User: The target is a bacterial stress-response A/B barrel domain-containing protein: MDKPLLRHVVLLKFKDESSPEDIQKVEEAFIALKDKISLIKDFEWGTNNSPEGLNKGLTHCFFVTFESEKDRDDYLPHPAHKEFVDLLLPHLDDVTVVDYWAK

The starting design is a 94-residue minibinder: GIYRYKEKNLEIEYDEKKKSLFIVIRKDGYSLLWLFANKEGLLISSPDPSDIEPLKNFVSDFKKNIEKIKEILKKYAEKLGVDLDEDFEIEEEQ

Where does it sit?

Advisor: Its strands lie across a largely helical surface, where the target's nonpolar L76, P77, V85, L89 and P90 mix with charged residues such as K82 and D86. All structures and outcomes here are computed predictions, untested by experiment.

User: The first step is R26L. Binder R26, on strand 3, grazes target D73 and P77. Which direction does binding move?

Advisor: Downward, in the prediction, and the variant has no reliable pose. Leucine may give up a useful attraction to the target's acidic D73. The start remains the working design, the best so far, on which each step builds.

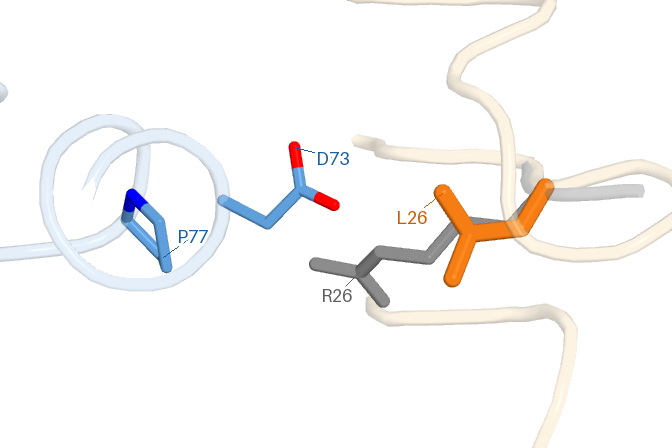
R26L is overlaid on the earlier pose, with the old side chain gray, the new one orange and target D73 and P77 blue. Dashes in these pictures mark polar contacts in a single prediction; the description keeps to bonds found in a majority of the models.

User: Binder E40, in a loop, rests against target P90. How would you characterise E40D?

Advisor: Predicted binding improves, and the substitution is kept. D40 touches both L89 and P90 of the target, so a shorter side chain with the same charge seems to fit more snugly.

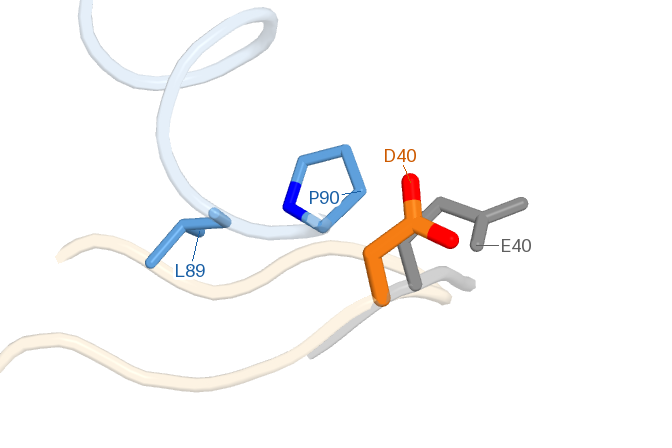
E40D is shown with target L89 and P90.

User: D40L replaces that aspartate beside target L89 and P90. Is it worse than the working design?

Advisor: Yes, it is predicted to bind far worse, with no dependable placement. Despite its nonpolar neighbours, this loop position may need a polar residue to hold its shape or face water. D40 stays.

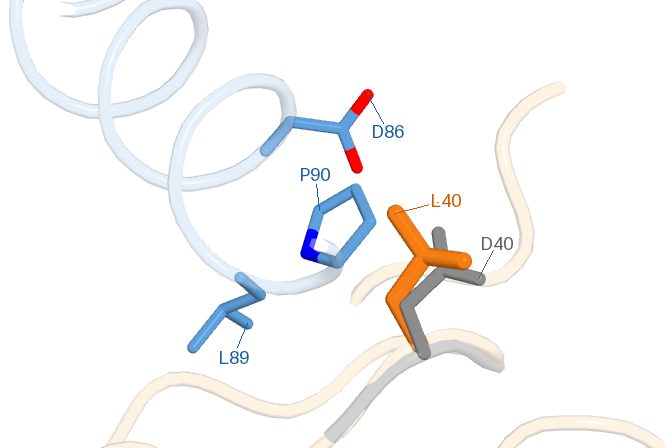
D40L is overlaid on the earlier pose near target D86, L89 and P90.

User: Binder R26 now just brushes target D73. Gain, loss or no change from R26Y?

Advisor: A large predicted loss, and the pose is uncertain. Like leucine, tyrosine removes the positive charge, and its rigid ring may be harder to accommodate.

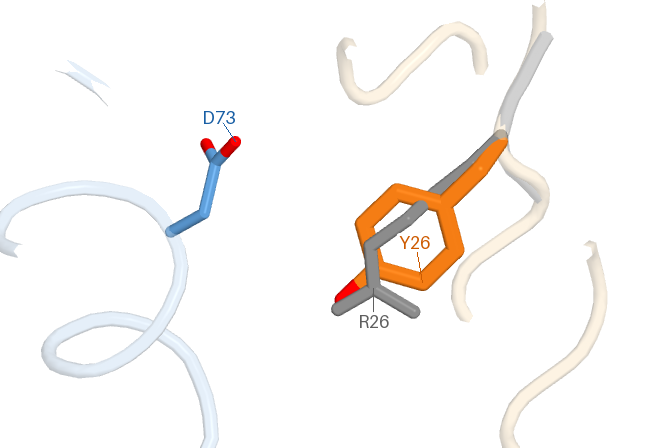
R26Y is overlaid on the earlier pose beside target D73.

User: Binder F22, on strand 3, lies against target L76, P77 and K82, while binder R26 skims target D73. Is F22A with R26M bad news?

Advisor: Yes, modelled binding suffers badly, and no clear pose emerges. Losing the ring's packing and losing the charge could both matter, but this step cannot separate them.

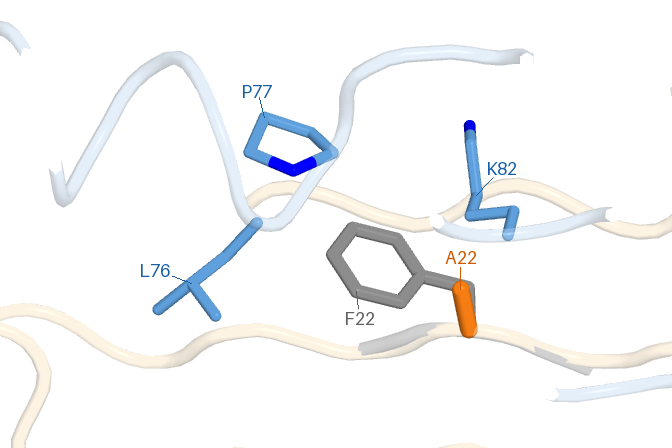
F22A is overlaid on the earlier pose with target L76, P77 and K82.

User: Binder E13, on strand 2, forms a salt bridge with target K82. Binder L43, on strand 5, lightly touches target V85, L89, L92 and V95. Which way does binding go with E13I plus L43K?

Advisor: Sharply downward, by prediction, leaving no trustworthy pose. One substitution removes a charge pair and the other brings a charge to a nonpolar patch, so either could be responsible.

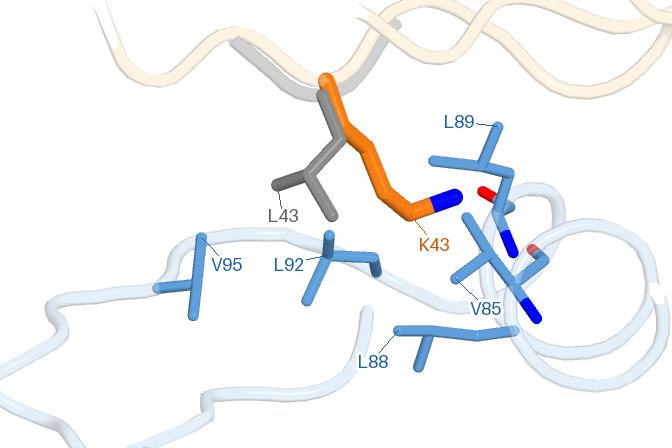
L43K is overlaid on the earlier pose among target V85, L88, L89, L92 and V95.

User: F22W enlarges the binder ring that meets target L76, P77 and K82. What is the outcome?

Advisor: Predicted binding is impaired, so F22 stays. The new contacts cannot be assigned with confidence, but tryptophan may be too bulky for this space.

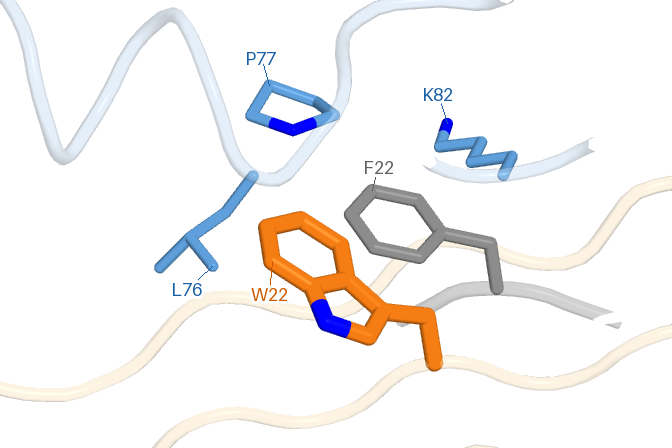
F22W is shown with target L76, P77 and K82.

User: Binder L42, on strand 5, only just reaches target L89. Does L42Y bind worse than the working design?

Advisor: No, it is predicted to be about equivalent, and it is not adopted. Tyrosine makes the same marginal contact, which suggests room for a larger side chain but little to gain from one.

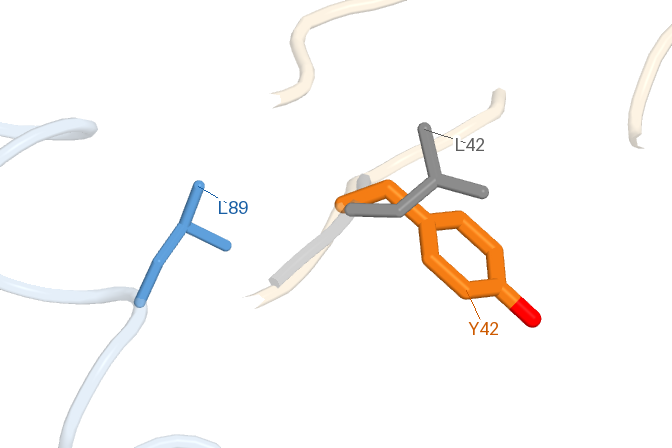
L42Y is shown beside target L89.

User: Binder W34, on strand 4, presses against target L76, H81 and V85. Gain, loss or no change from W34I?

Advisor: A large computed loss, without a reliable pose. Isoleucine is also hydrophobic, but it probably cannot span the surface that the broad indole ring covers.

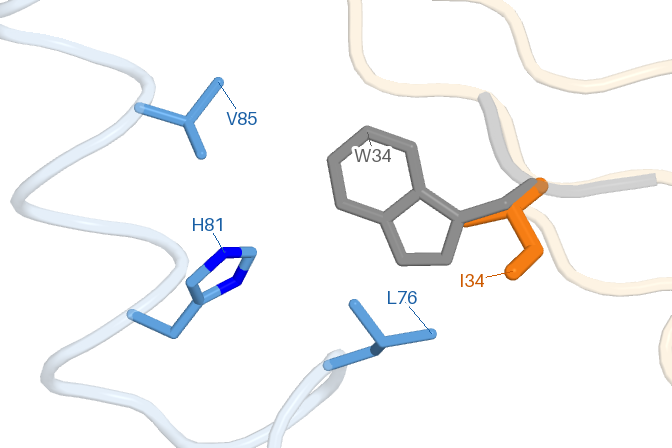
W34I is overlaid on the earlier pose with target L76, H81 and V85.

User: Binder E13 pairs with target K82, and binder F22 contacts target L76, P77 and K82. Is combining E13I and F22W bad news?

Advisor: Yes, expected binding falls steeply, and the placement is unresolved. The drop exceeds that of F22W alone, suggesting that E13I adds harm, plausibly by removing the salt bridge.

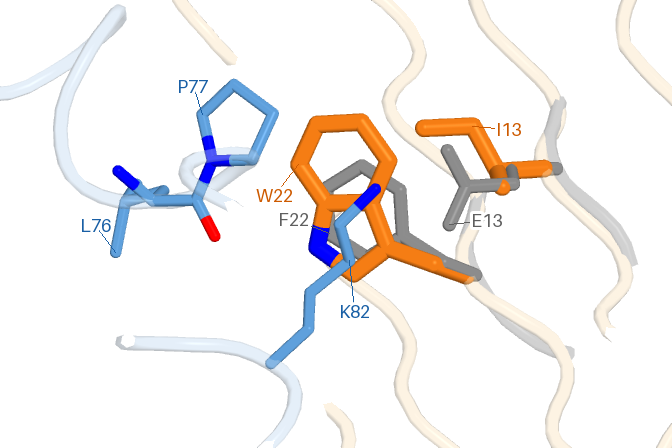
F22W and E13I are overlaid on the earlier pose near target L76, P77 and K82.

User: Binder F36, on strand 4, lies across target K82, V85, D86 and L89. Where does binding move with F36Q?

Advisor: Upward, in the model, and Q36 joins the working design. It still sits against target K82 and V85, and it hydrogen-bonds to the target's K82 backbone and D86. Binder S20 also gains a hydrogen bond to target D86, and binder L43 settles onto target V85. The amide probably satisfies polar groups that phenylalanine could only cover.

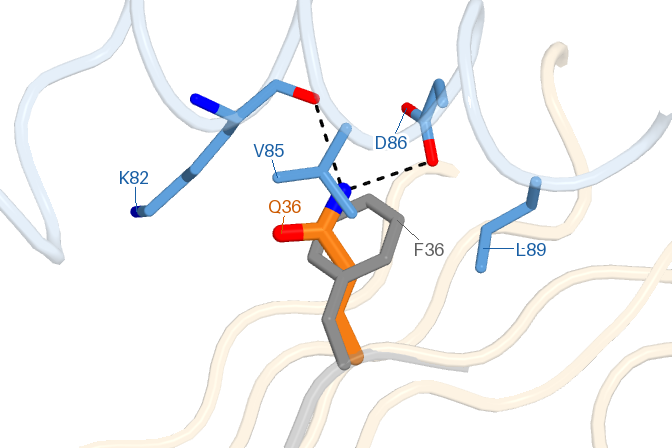
F36Q is shown with target K82, V85, D86 and L89.

User: Binder L42 still grazes target L89. Characterise the outcome of L42S.

Advisor: Modelled binding is impaired, so L42 stays. Serine and binder I44 both rest against target L89, and binder K18 gains a salt bridge to target D86. However, binder D40 loses its packing with target P90, as does binder L43 with target V85. A large side chain at 42 may help position its neighbours.

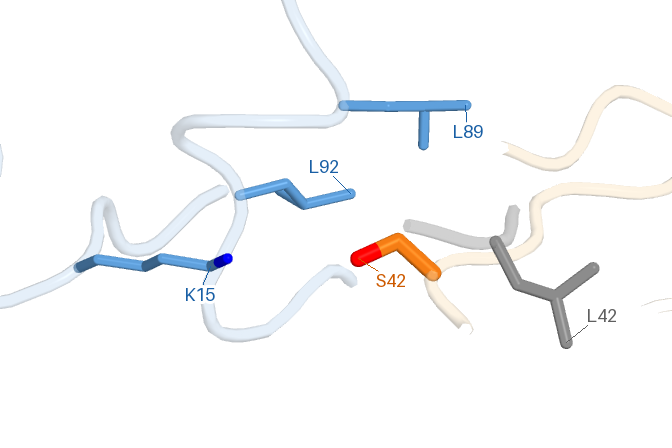
L42S is shown with target K15, L89 and L92.

User: Binder S31, on strand 4, has no consistent contact with the target. Is S31L worse than the working design?

Advisor: No, it is predicted to bind better and is carried forward. Leucine reaches target D73 and L76, while salt bridges form from binder K18 to target D86 and from binder R26 to target D74. The larger nonpolar side chain likely covers surface that serine leaves unused.

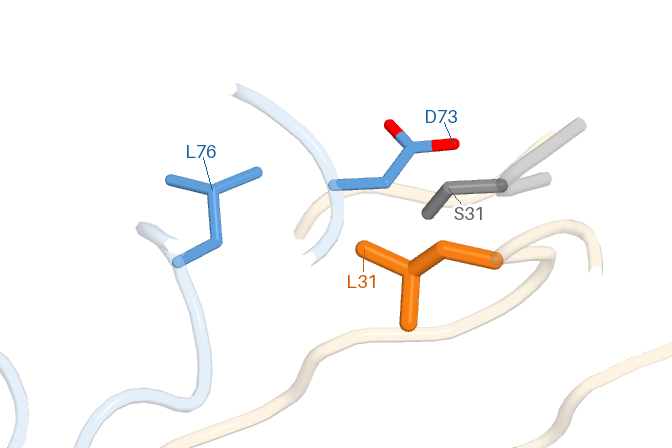
S31L is shown with target D73 and L76.

User: Binder E13 pairs with target K82. Binder Q36 touches target K82 and V85, and hydrogen-bonds to the target's K82 backbone and D86. Gain, loss or no change from E13S with Q36V?

Advisor: A large predicted loss. S13 hardly reaches target K82, and V36 retains only target V85. Binder K18 loses its salt bridge, and binder L43 its packing with target L89. New hydrogen bonds, from binder R26 to the target's D73 backbone and from binder N38 to target D86, apparently cannot compensate. The lost polar contacts around target K82 probably matter, though neither substitution is isolated.

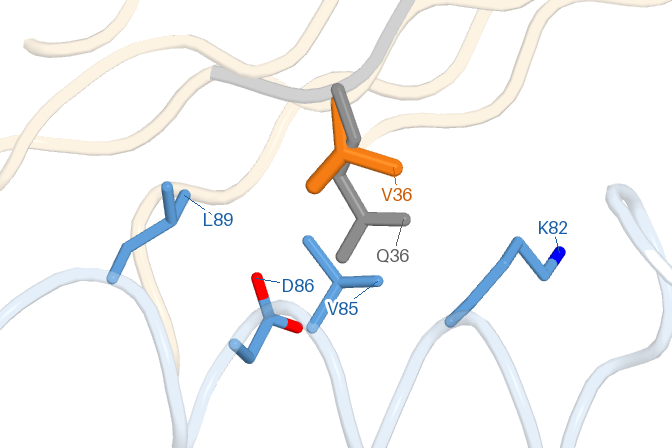
Q36V is shown with target K82, V85, D86 and L89.

User: Binder F22 now rests on target P77 and K82, and binder R26 forms a salt bridge with target D74. Is F22M with R26K bad news?

Advisor: No, good news: predicted binding rises, and both are kept. M22 holds the same partners, while K26 only brushes target D74. At target D86, binder N38 gains a hydrogen bond and binder K18 loses its salt bridge. These contacts do not readily explain the gain, and neither substitution can take sole credit.

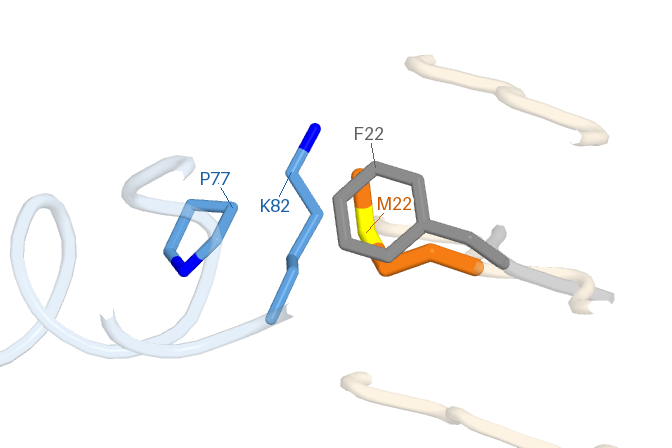
F22M is shown with target P77 and K82.

User: Binder N38, on strand 4, hydrogen-bonds to target D86 and touches target L89. Which direction does N38Y take binding?

Advisor: Far downward, by prediction. Tyrosine lies against target L89 and P90 but loses the hydrogen bond. Binder D40 loses its packing with both residues, and binder L43 with target L92. Binder K18, L31 and W34 gain contacts with target D86, L76 and P77 respectively, yet the ring seems to cost more by displacing the neighbouring loop. N38 stays.

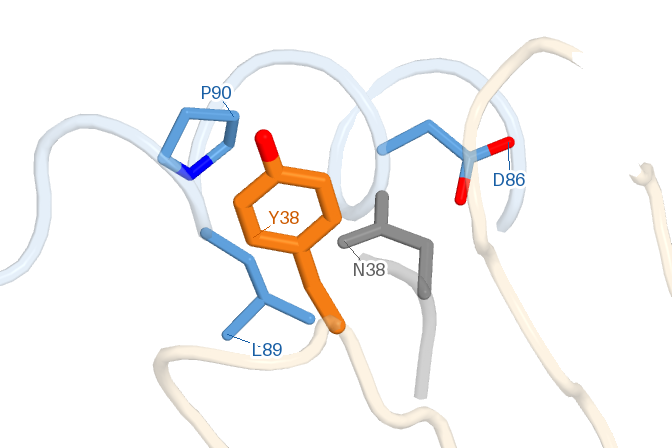
N38Y is shown with target D86, L89 and P90.

User: Binder L42 remains in faint contact with target L89. How would you describe the effect of L42I?

Advisor: Predicted binding is essentially unchanged, and leucine is retained. Isoleucine makes the same faint contact. Together with tyrosine and serine, it suggests that bulk matters more here than exact shape.

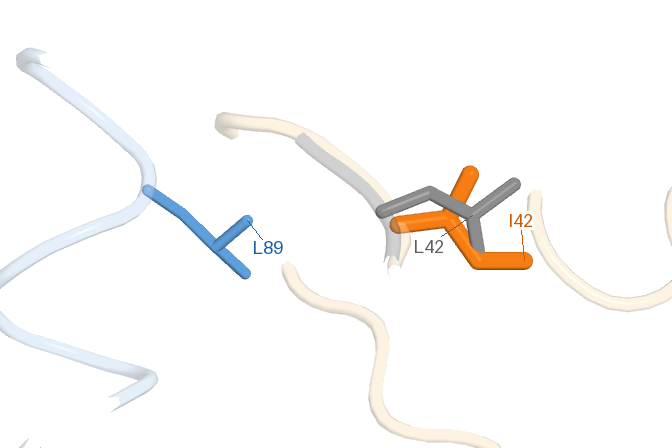
L42I is shown beside target L89.

User: Which design is best overall?

Advisor: The one carrying F22M, R26K, S31L, F36Q and E40D. It is predicted to bind far better than the start, with a confidently modelled interface: GIYRYKEKNLEIEYDEKKKSLMIVIKKDGYLLLWLQANKDGLLISSPDPSDIEPLKNFVSDFKKNIEKIKEILKKYAEKLGVDLDEDFEIEEEQ

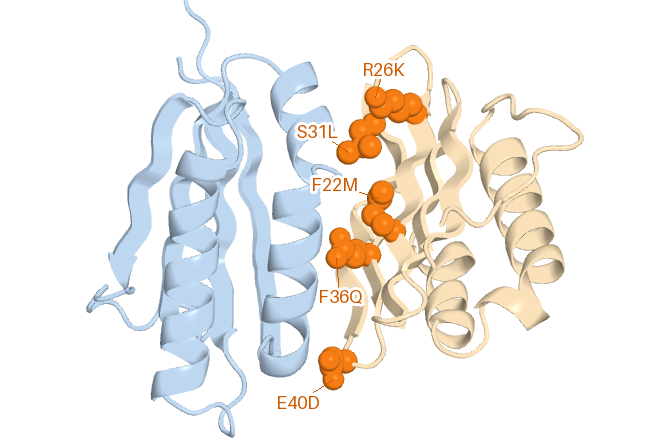
The final complex is shown with the target pale blue, the binder pale orange and the side chains that differ from the start as orange spheres.

User: What does this target want from a binder?

Advisor: The predictions favor nonpolar packing interleaved with well-placed polar groups. For packing, they favor a broad aromatic W34 over target L76, H81 and V85, leucine at 31 against target D73, and a medium-sized hydrophobic residue at 22 against target P77 and K82. Binder L43 covers target V85, L89 and L92, though it is never varied alone.

Among polar groups, they favor amides at binder 36 and 38 for target D86, glutamate at 13 for target K82, and a short aspartate at 40 beside target L89 and P90. Position 26 appears to want a positive charge near target D73 and D74, while 42 accepts several large side chains.

They argue against uncharged replacements at 26, tryptophan at 22, isoleucine at 34, aromatic rings at 36 or 38, leucine at 40 and serine at 42. Added hydrophobic bulk is favored where it reaches unused surface, and disfavored where it replaces a useful charge or hydrogen bond.